The target is a bacterial toxin: MEFEFDEKKSDGNKQKHGLNFYEAQILFFDNNALQLKTLTVDEERRYLLIAMLENKHWSLIFTIRELESGEGFTNKIRIISARRSRQKERDLYEKNKTDSTRIG

The starting binder is a nanobody, numbered sequentially along its chain: EVQLVESGGGLVQAGGSLRLSCAASGFTVSSYHMGWYRQAPGKQRVVVASIFTDGTTLYANSVKGRFTISRDNAKNTVYLQMNSLKPEDTAVYYCARVDPLRPGGISSWGQGTQVTVSS

Predicted starting complex, target first:
Amino acid sequence: MEFEFDEKKSDGNKQKHGLNFYEAQILFFDNNALQLKTLTVDEERRYLLIAMLENKHWSLIFTIRELESGEGFTNKIRIISARRSRQKERDLYEKNKTDSTRIG
Amino acid sequence: EVQLVESGGGLVQAGGSLRLSCAASGFTVSSYHMGWYRQAPGKQRVVVASIFTDGTTLYANSVKGRFTISRDNAKNTVYLQMNSLKPEDTAVYYCARVDPLRPGGISSWGQGTQVTVSS
């Protein structure tokens, strides 16, 4: 599996925000998703994914874990949290969507 | 060269079924996350179904229970079985290879296949 997360946090995220981390994985499939670096926490770089699912903007925090592998991918995505996007995040998503229609 | 060729679209009455095919070349479909997307007139292209390398599938709520994504690794082909079609399913349908570490990075799309659902 290329994704990992804490099951207890996933359940809590569903209760609080309406999306668990199994469901949240579909956000990585958004063609217009915007990925930004954010603050490093405990020596681990965190990333912000801003994506749209069914006309709603979601903001997902994740890290990238590099693993030694004898069979396939060496990276795993660890999902930390997912919530509805704030206005500034929605604005960035829409601006990036417009800019991404340009080549180069 | 990576190529994806969608087929199987058409005009169908509400409640009907269609099966879309996505023939892939230049890569092995089972080695990548694959997705079906649709674009209705005046709207952005959105994911409706995905299949992971391990065979796990995910769906947008609007199609859950009606659409099924699958793959045939021997034919290097991804399918979308669409049942109980509704007029709101009318769109151009595309498949794509997805890299979760490069979101928004889908660089090649086929021409898509039109699905039109009449009431």

All structures and effects on binding here are computed, reflecting a prediction model's assessment of the interface rather than measurements.

## Round 1: His33 and Asp54

With phenylalanine in place of the binder's His33 and serine in place of Asp54, the modelled interaction gets much stronger. The starting nanobody has no reliable placement, but now Phe33 in CDR1 rests against target Met1, Phe3 and Phe29, while Ser54 in CDR2 grazes target Glu2. Covering a hydrophobic patch and removing a negative charge near glutamate could both help. This design becomes the template.

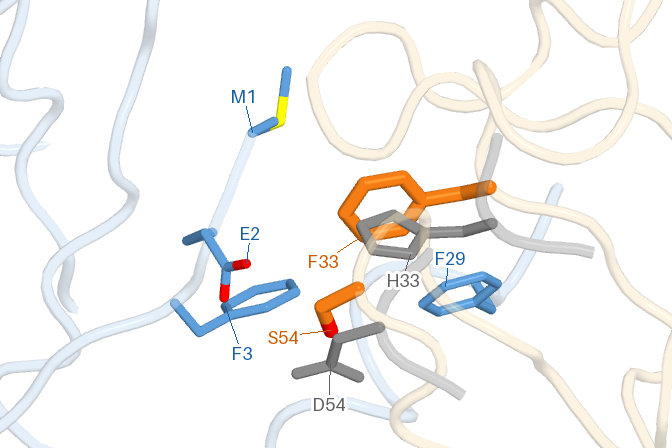
Phe33 and Ser54 (orange) replace His33 and Asp54 (gray) beside target Met1, Glu2, Phe3 and Phe29 (blue). The close-ups each come from a single predicted structure, whose polar contacts are dashed; the text counts only contacts that most of the models share.

## Round 2: Phe33 and Ser54

Leucine in place of Phe33, with tyrosine in place of Ser54, is predicted to be severely damaging. No dependable binding arrangement remains. Leucine may cover the target's hydrophobic patch less well, or tyrosine may crowd target Glu2. The template stays.

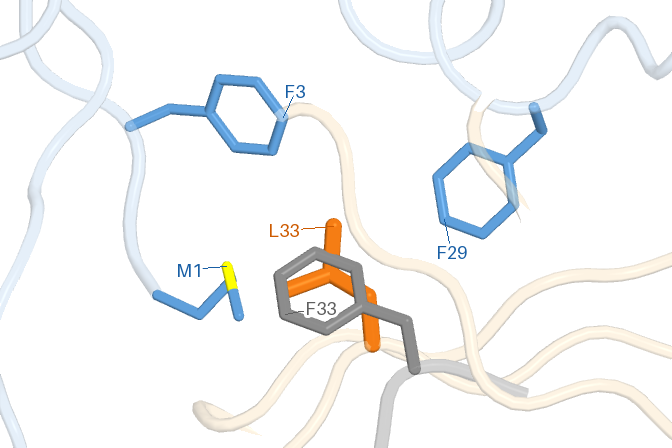
Leucine replaces Phe33 near target Met1, Phe3 and Phe29.

## Round 3: Phe52 and Ile106

Glycine in place of Phe52 and alanine in place of Ile106 are predicted to be tolerated. Position 52 gives up packing against target Phe3, Gln25 and Phe29, and position 106 now only brushes target Asn31. New contacts may compensate: binder Leu58 moves onto target Phe29, and the binder's Pro100 backbone hydrogen-bonds to target Gln35. Neither substitution is kept.

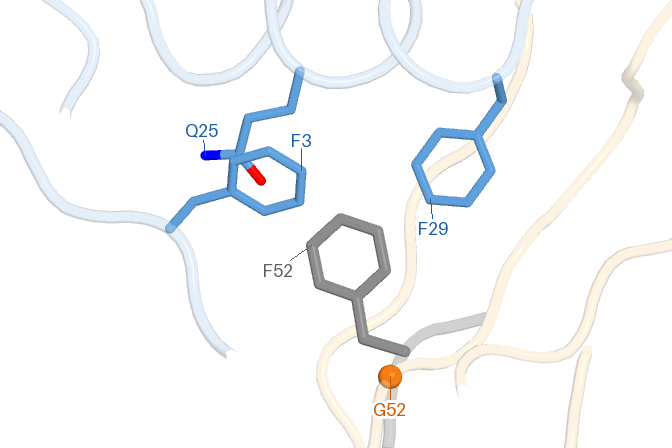
Glycine replaces Phe52 near target Phe3, Gln25 and Phe29.

## Round 4: Ile106

Valine in place of Ile106 leaves the modelled interaction about the same. The shorter CDR3 side chain hardly reaches target Asn31, but binder Trp109 now packs there, perhaps making up the difference. The template retains isoleucine.

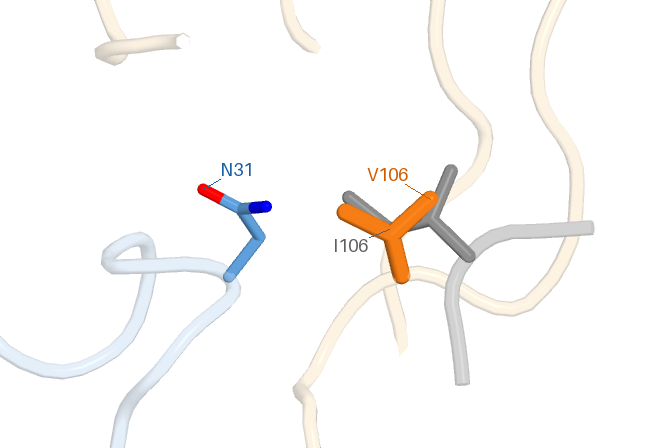
Valine replaces Ile106 beside target Asn31.

## Round 5: Phe33 and Phe52

With aspartate in place of Phe33 and tyrosine in place of Phe52, the modelled interaction gets weaker. The binder shifts, with Asp33 hydrogen-bonding to the backbone of target Met1 and Tyr52 to target Gln25. Position 33 loses target Phe3 and sets a charge against target Phe29, a cost the new bonds may not repay. Both substitutions are dropped.

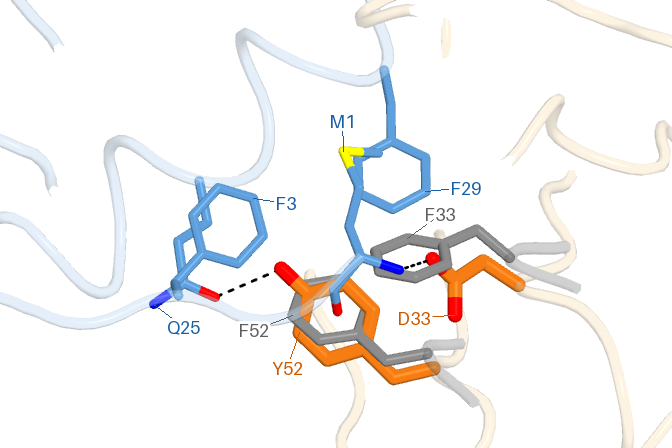
Asp33 and Tyr52 replace phenylalanines near target Met1, Phe3, Gln25 and Phe29.

## Round 6: Phe33 and Ser107

Tyrosine in place of Phe33, plus threonine in place of Ser107, is predicted to be damaging. Tyr33 keeps target Phe29 but trades target Met1 and Phe3 for Glu2, while position 107 makes no lasting contact either way. The added hydroxyl may suit the greasy patch poorly, though threonine could contribute indirectly. The template is unchanged.

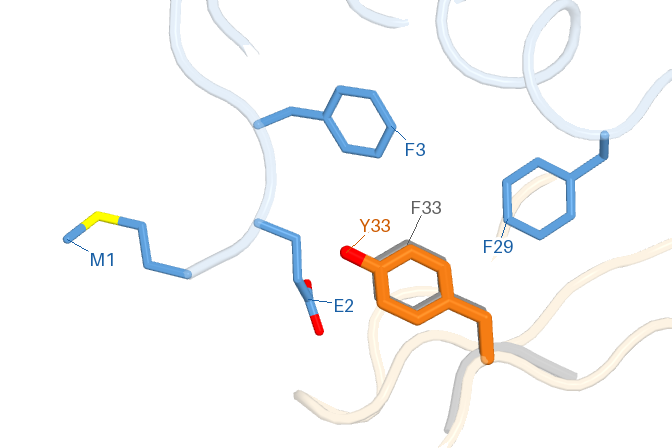
Tyrosine replaces Phe33 near target Met1, Glu2, Phe3 and Phe29.

## Round 7: Leu101

Phenylalanine in place of Leu101 weakens the modelled interaction. Leucine nestles among target Met1, Phe62, Ile64 and Ile77, whereas the ring meets only target Asn75 and Ile77. Both side chains are hydrophobic, so shape probably makes the difference. Leucine stays.

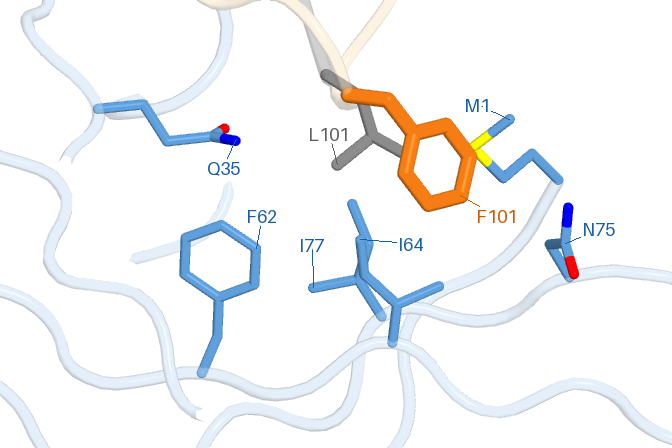
Phenylalanine replaces Leu101 near target Phe62, Ile64, Asn75 and Ile77.

## Round 8: Ser50 and Pro100

Aspartate in place of Ser50 and isoleucine in place of Pro100 make the modelled interaction much weaker. In the template, Ser50 lies against target Phe29, and Pro100 against target Met1 and Phe28. The variant cannot be placed reliably and is discarded. Burying a charge against Phe29 is a plausible cause, though this pair does not isolate it.

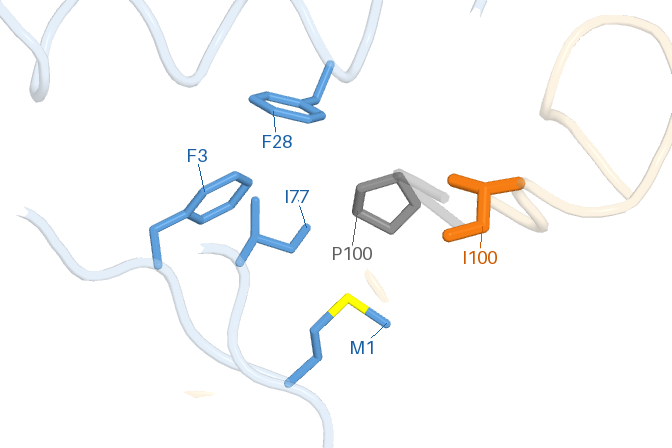
Isoleucine replaces Pro100, overlaid on the template's pose near target Met1, Phe3, Phe28 and Ile77.

## Round 9: Leu101 again

Tryptophan in place of Leu101 is predicted to be highly damaging. Where leucine fits against target Phe62, Ile64 and Ile77, tryptophan yields no convincing complex. Together with round 7, this suggests a site with little room for rings. The template keeps leucine.

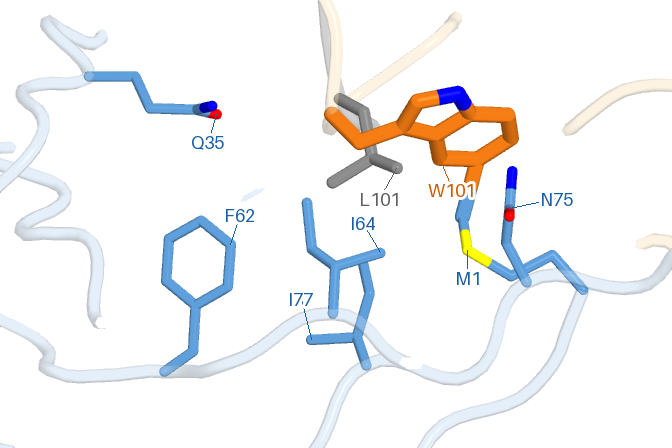
Tryptophan replaces Leu101 near target Met1, Phe62, Ile64 and Ile77.

## Round 10: Leu58 and Pro100

With isoleucine in place of both Leu58 and Pro100, the modelled interaction gets stronger. Ile58 retains target Gln25 and Ile26 and adds Phe29. Where proline meets target Met1 and Phe28, Ile100 reaches target Phe3, Phe28, Phe29 and Ile77, plausibly filling the hydrophobic surface better. Either substitution could drive the gain, and both enter the template. Asp50 now looks the likelier culprit in round 8.

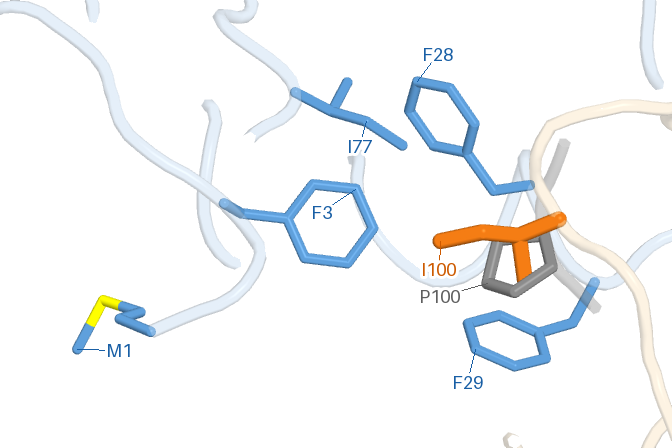
Isoleucine replaces Pro100 among target Phe3, Phe28, Phe29 and Ile77.

## Round 11: Ser107

Isoleucine in place of Ser107 is predicted to be advantageous and joins the template. Neither residue consistently touches the target, so direct contact does not explain the gain. Binder Tyr37 picks up packing against target Asn31, which may reflect a small adjustment around CDR3.

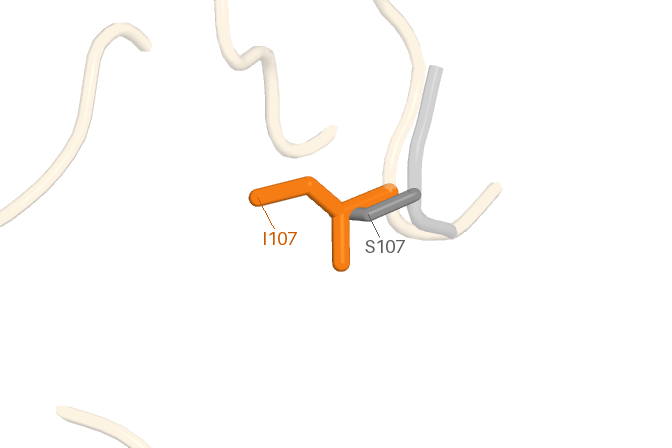
Isoleucine replaces Ser107, with no target residue close enough to show.

## Round 12: Ile100 and Pro103

Threonine in place of Ile100, alongside tyrosine in place of Pro103, greatly weakens the modelled interaction. The binder's placement becomes uncertain. Threonine brings a hydroxyl to the target's phenylalanine cluster, while losing Pro103, which only skims target Ala33 and Gln35, may change the loop's shape. Either could be responsible, and neither is kept.

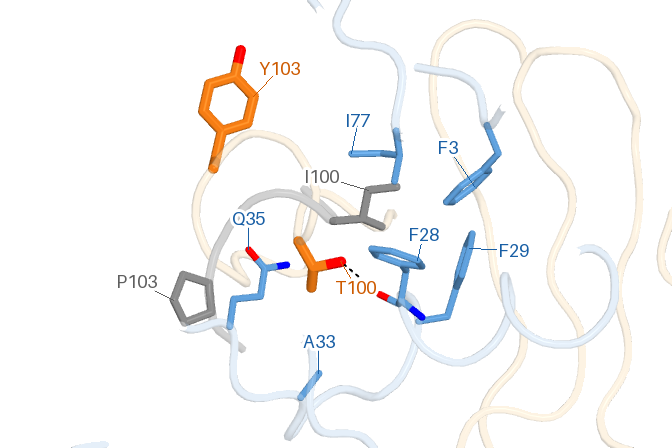
Thr100 and Tyr103 replace isoleucine and proline near target Phe28, Phe29, Ala33 and Gln35.

## Round 13: Ile106 again

Threonine in place of Ile106 is predicted to be damaging. Both this position and binder Tyr37 lose their packing against target Asn31. Since similarly sized valine is tolerated in an earlier template, polarity seems a likelier problem than size. Isoleucine stays.

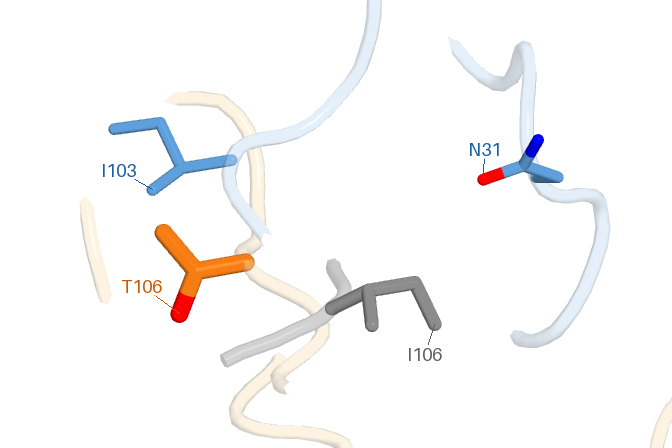
Threonine replaces Ile106 near target Asn31 and Ile103.

## Round 14: Tyr59

With phenylalanine in place of Tyr59, the modelled interaction is essentially unchanged. Either ring makes only glancing contact with target Ile26, suggesting that the hydroxyl matters little. The template keeps tyrosine.

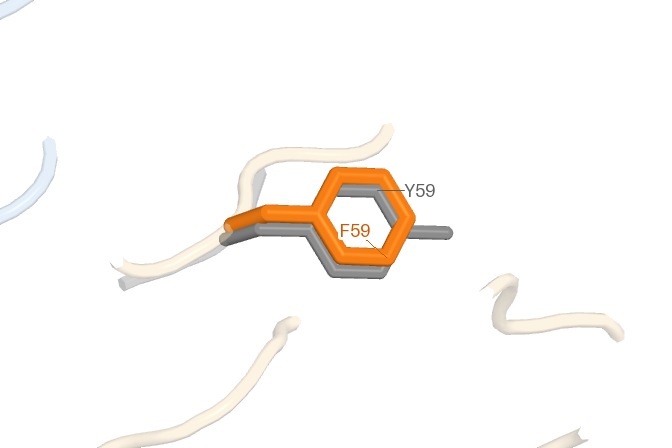
Phenylalanine replaces Tyr59, with no target residue near enough to draw.

## Round 15: Phe52 and Tyr59

Leucine in place of Phe52 and tryptophan in place of Tyr59 are predicted to be very damaging. Leu52 loses target Glu2 but still meets target Phe3 and Phe29, and Trp59 grazes target Ile26 just as tyrosine does. These modest changes do not explain so large a drop. The pair is set aside.

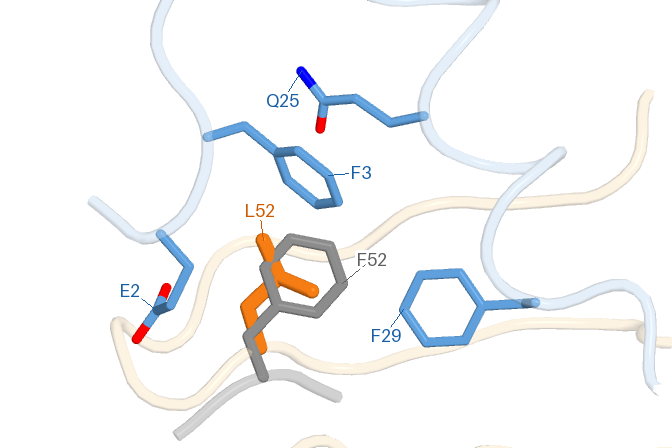
Leucine replaces Phe52 near target Glu2, Phe3, Gln25 and Phe29.

## Round 16: Ile58 and Ile100

With tyrosine in place of Ile58 and tryptophan in place of Ile100, the modelled interaction gets far weaker. Tyr58 holds target Ile26 but loses Gln25. Trp100 stays on target Phe28 and hydrogen-bonds to its backbone, but leaves target Phe3, Phe29 and Ile77 for Ala33, Gln35 and Leu49. The binder shifts, suggesting that one or both rings are too bulky. The isoleucines remain.

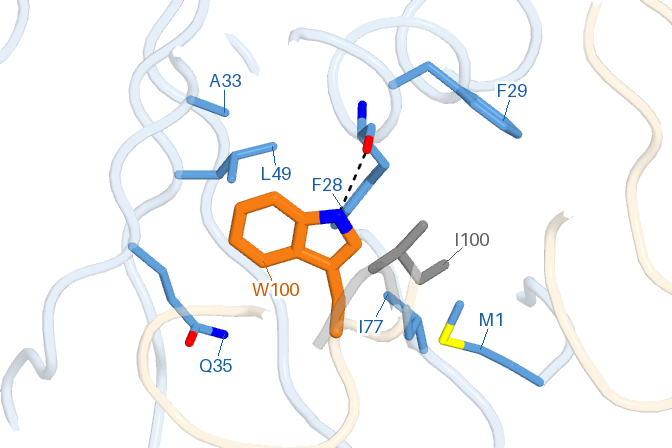
Tryptophan replaces Ile100 near target Phe28, Phe29, Ala33, Gln35 and Leu49.

## Round 17: Phe52 and Arg102

Serine in place of Phe52, with threonine in place of Arg102, weakens the modelled interaction. Ring packing against target Glu2, Phe3 and Phe29 gives way to faint contact with Met1 and Glu2, and position 102 loses its light touch on target Gln35. Because glycine at 52 is tolerated in round 3, the missing ring may not be the whole story: binder Thr53 also loses its hydrogen bonds to target Glu2. Neither substitution is adopted.

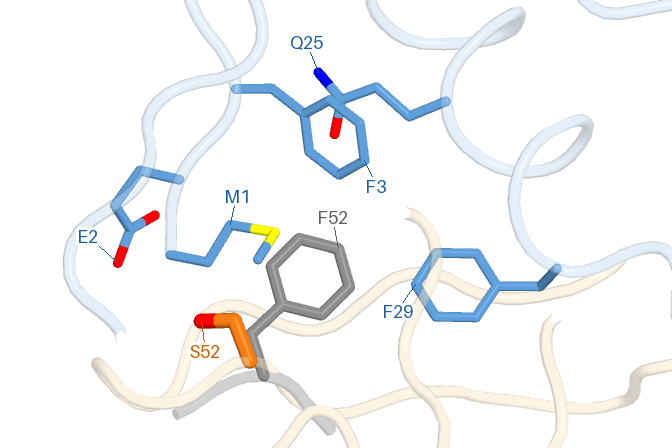
Serine replaces Phe52 near target Met1, Glu2, Phe3 and Phe29.

## What this target wants

The best design is the round 11 template, carrying Phe33, Ser54, Ile58, Ile100 and Ile107, with a much stronger modelled interaction than the starting nanobody: EVQLVESGGGLVQAGGSLRLSCAASGFTVSSYFMGWYRQAPGKQRVVVASIFTSGTTIYANSVKGRFTISRDNAKNTVYLQMNSLKPEDTAVYYCARVDILRPGGIISWGQGTQVTVSS

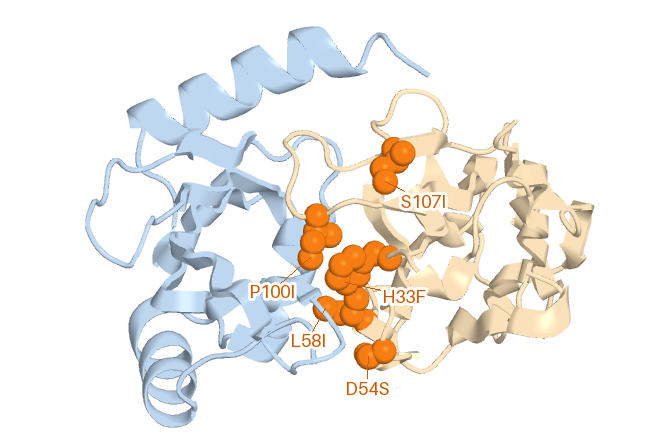
The final complex shows the target in pale blue, the binder in pale orange and the substituted side chains as orange spheres.

The predictions favor close hydrophobic coverage of target Phe3, Phe28, Phe29 and the nearby isoleucines. On the binder, that means phenylalanine at 33, isoleucine at 58 and 100, and leucine at 101, supported by a small, uncharged Ser50. Phe52 adds packing, though one paired variant does without it.

Around this core, the favored design uses small hydroxyl side chains, Thr53 and Ser54, to hydrogen-bond to target Glu2. A nonpolar residue at 106 suits the packing around target Asn31, and isoleucine at 107 appears to help indirectly.

The predictions argue most directly against aromatic rings at binder position 101 and threonine at 106. Paired substitutions also caution against charge at 33 or 50, hydroxyls at 33 or 100, and bulky rings at 58 or 100, even when new hydrogen bonds appear.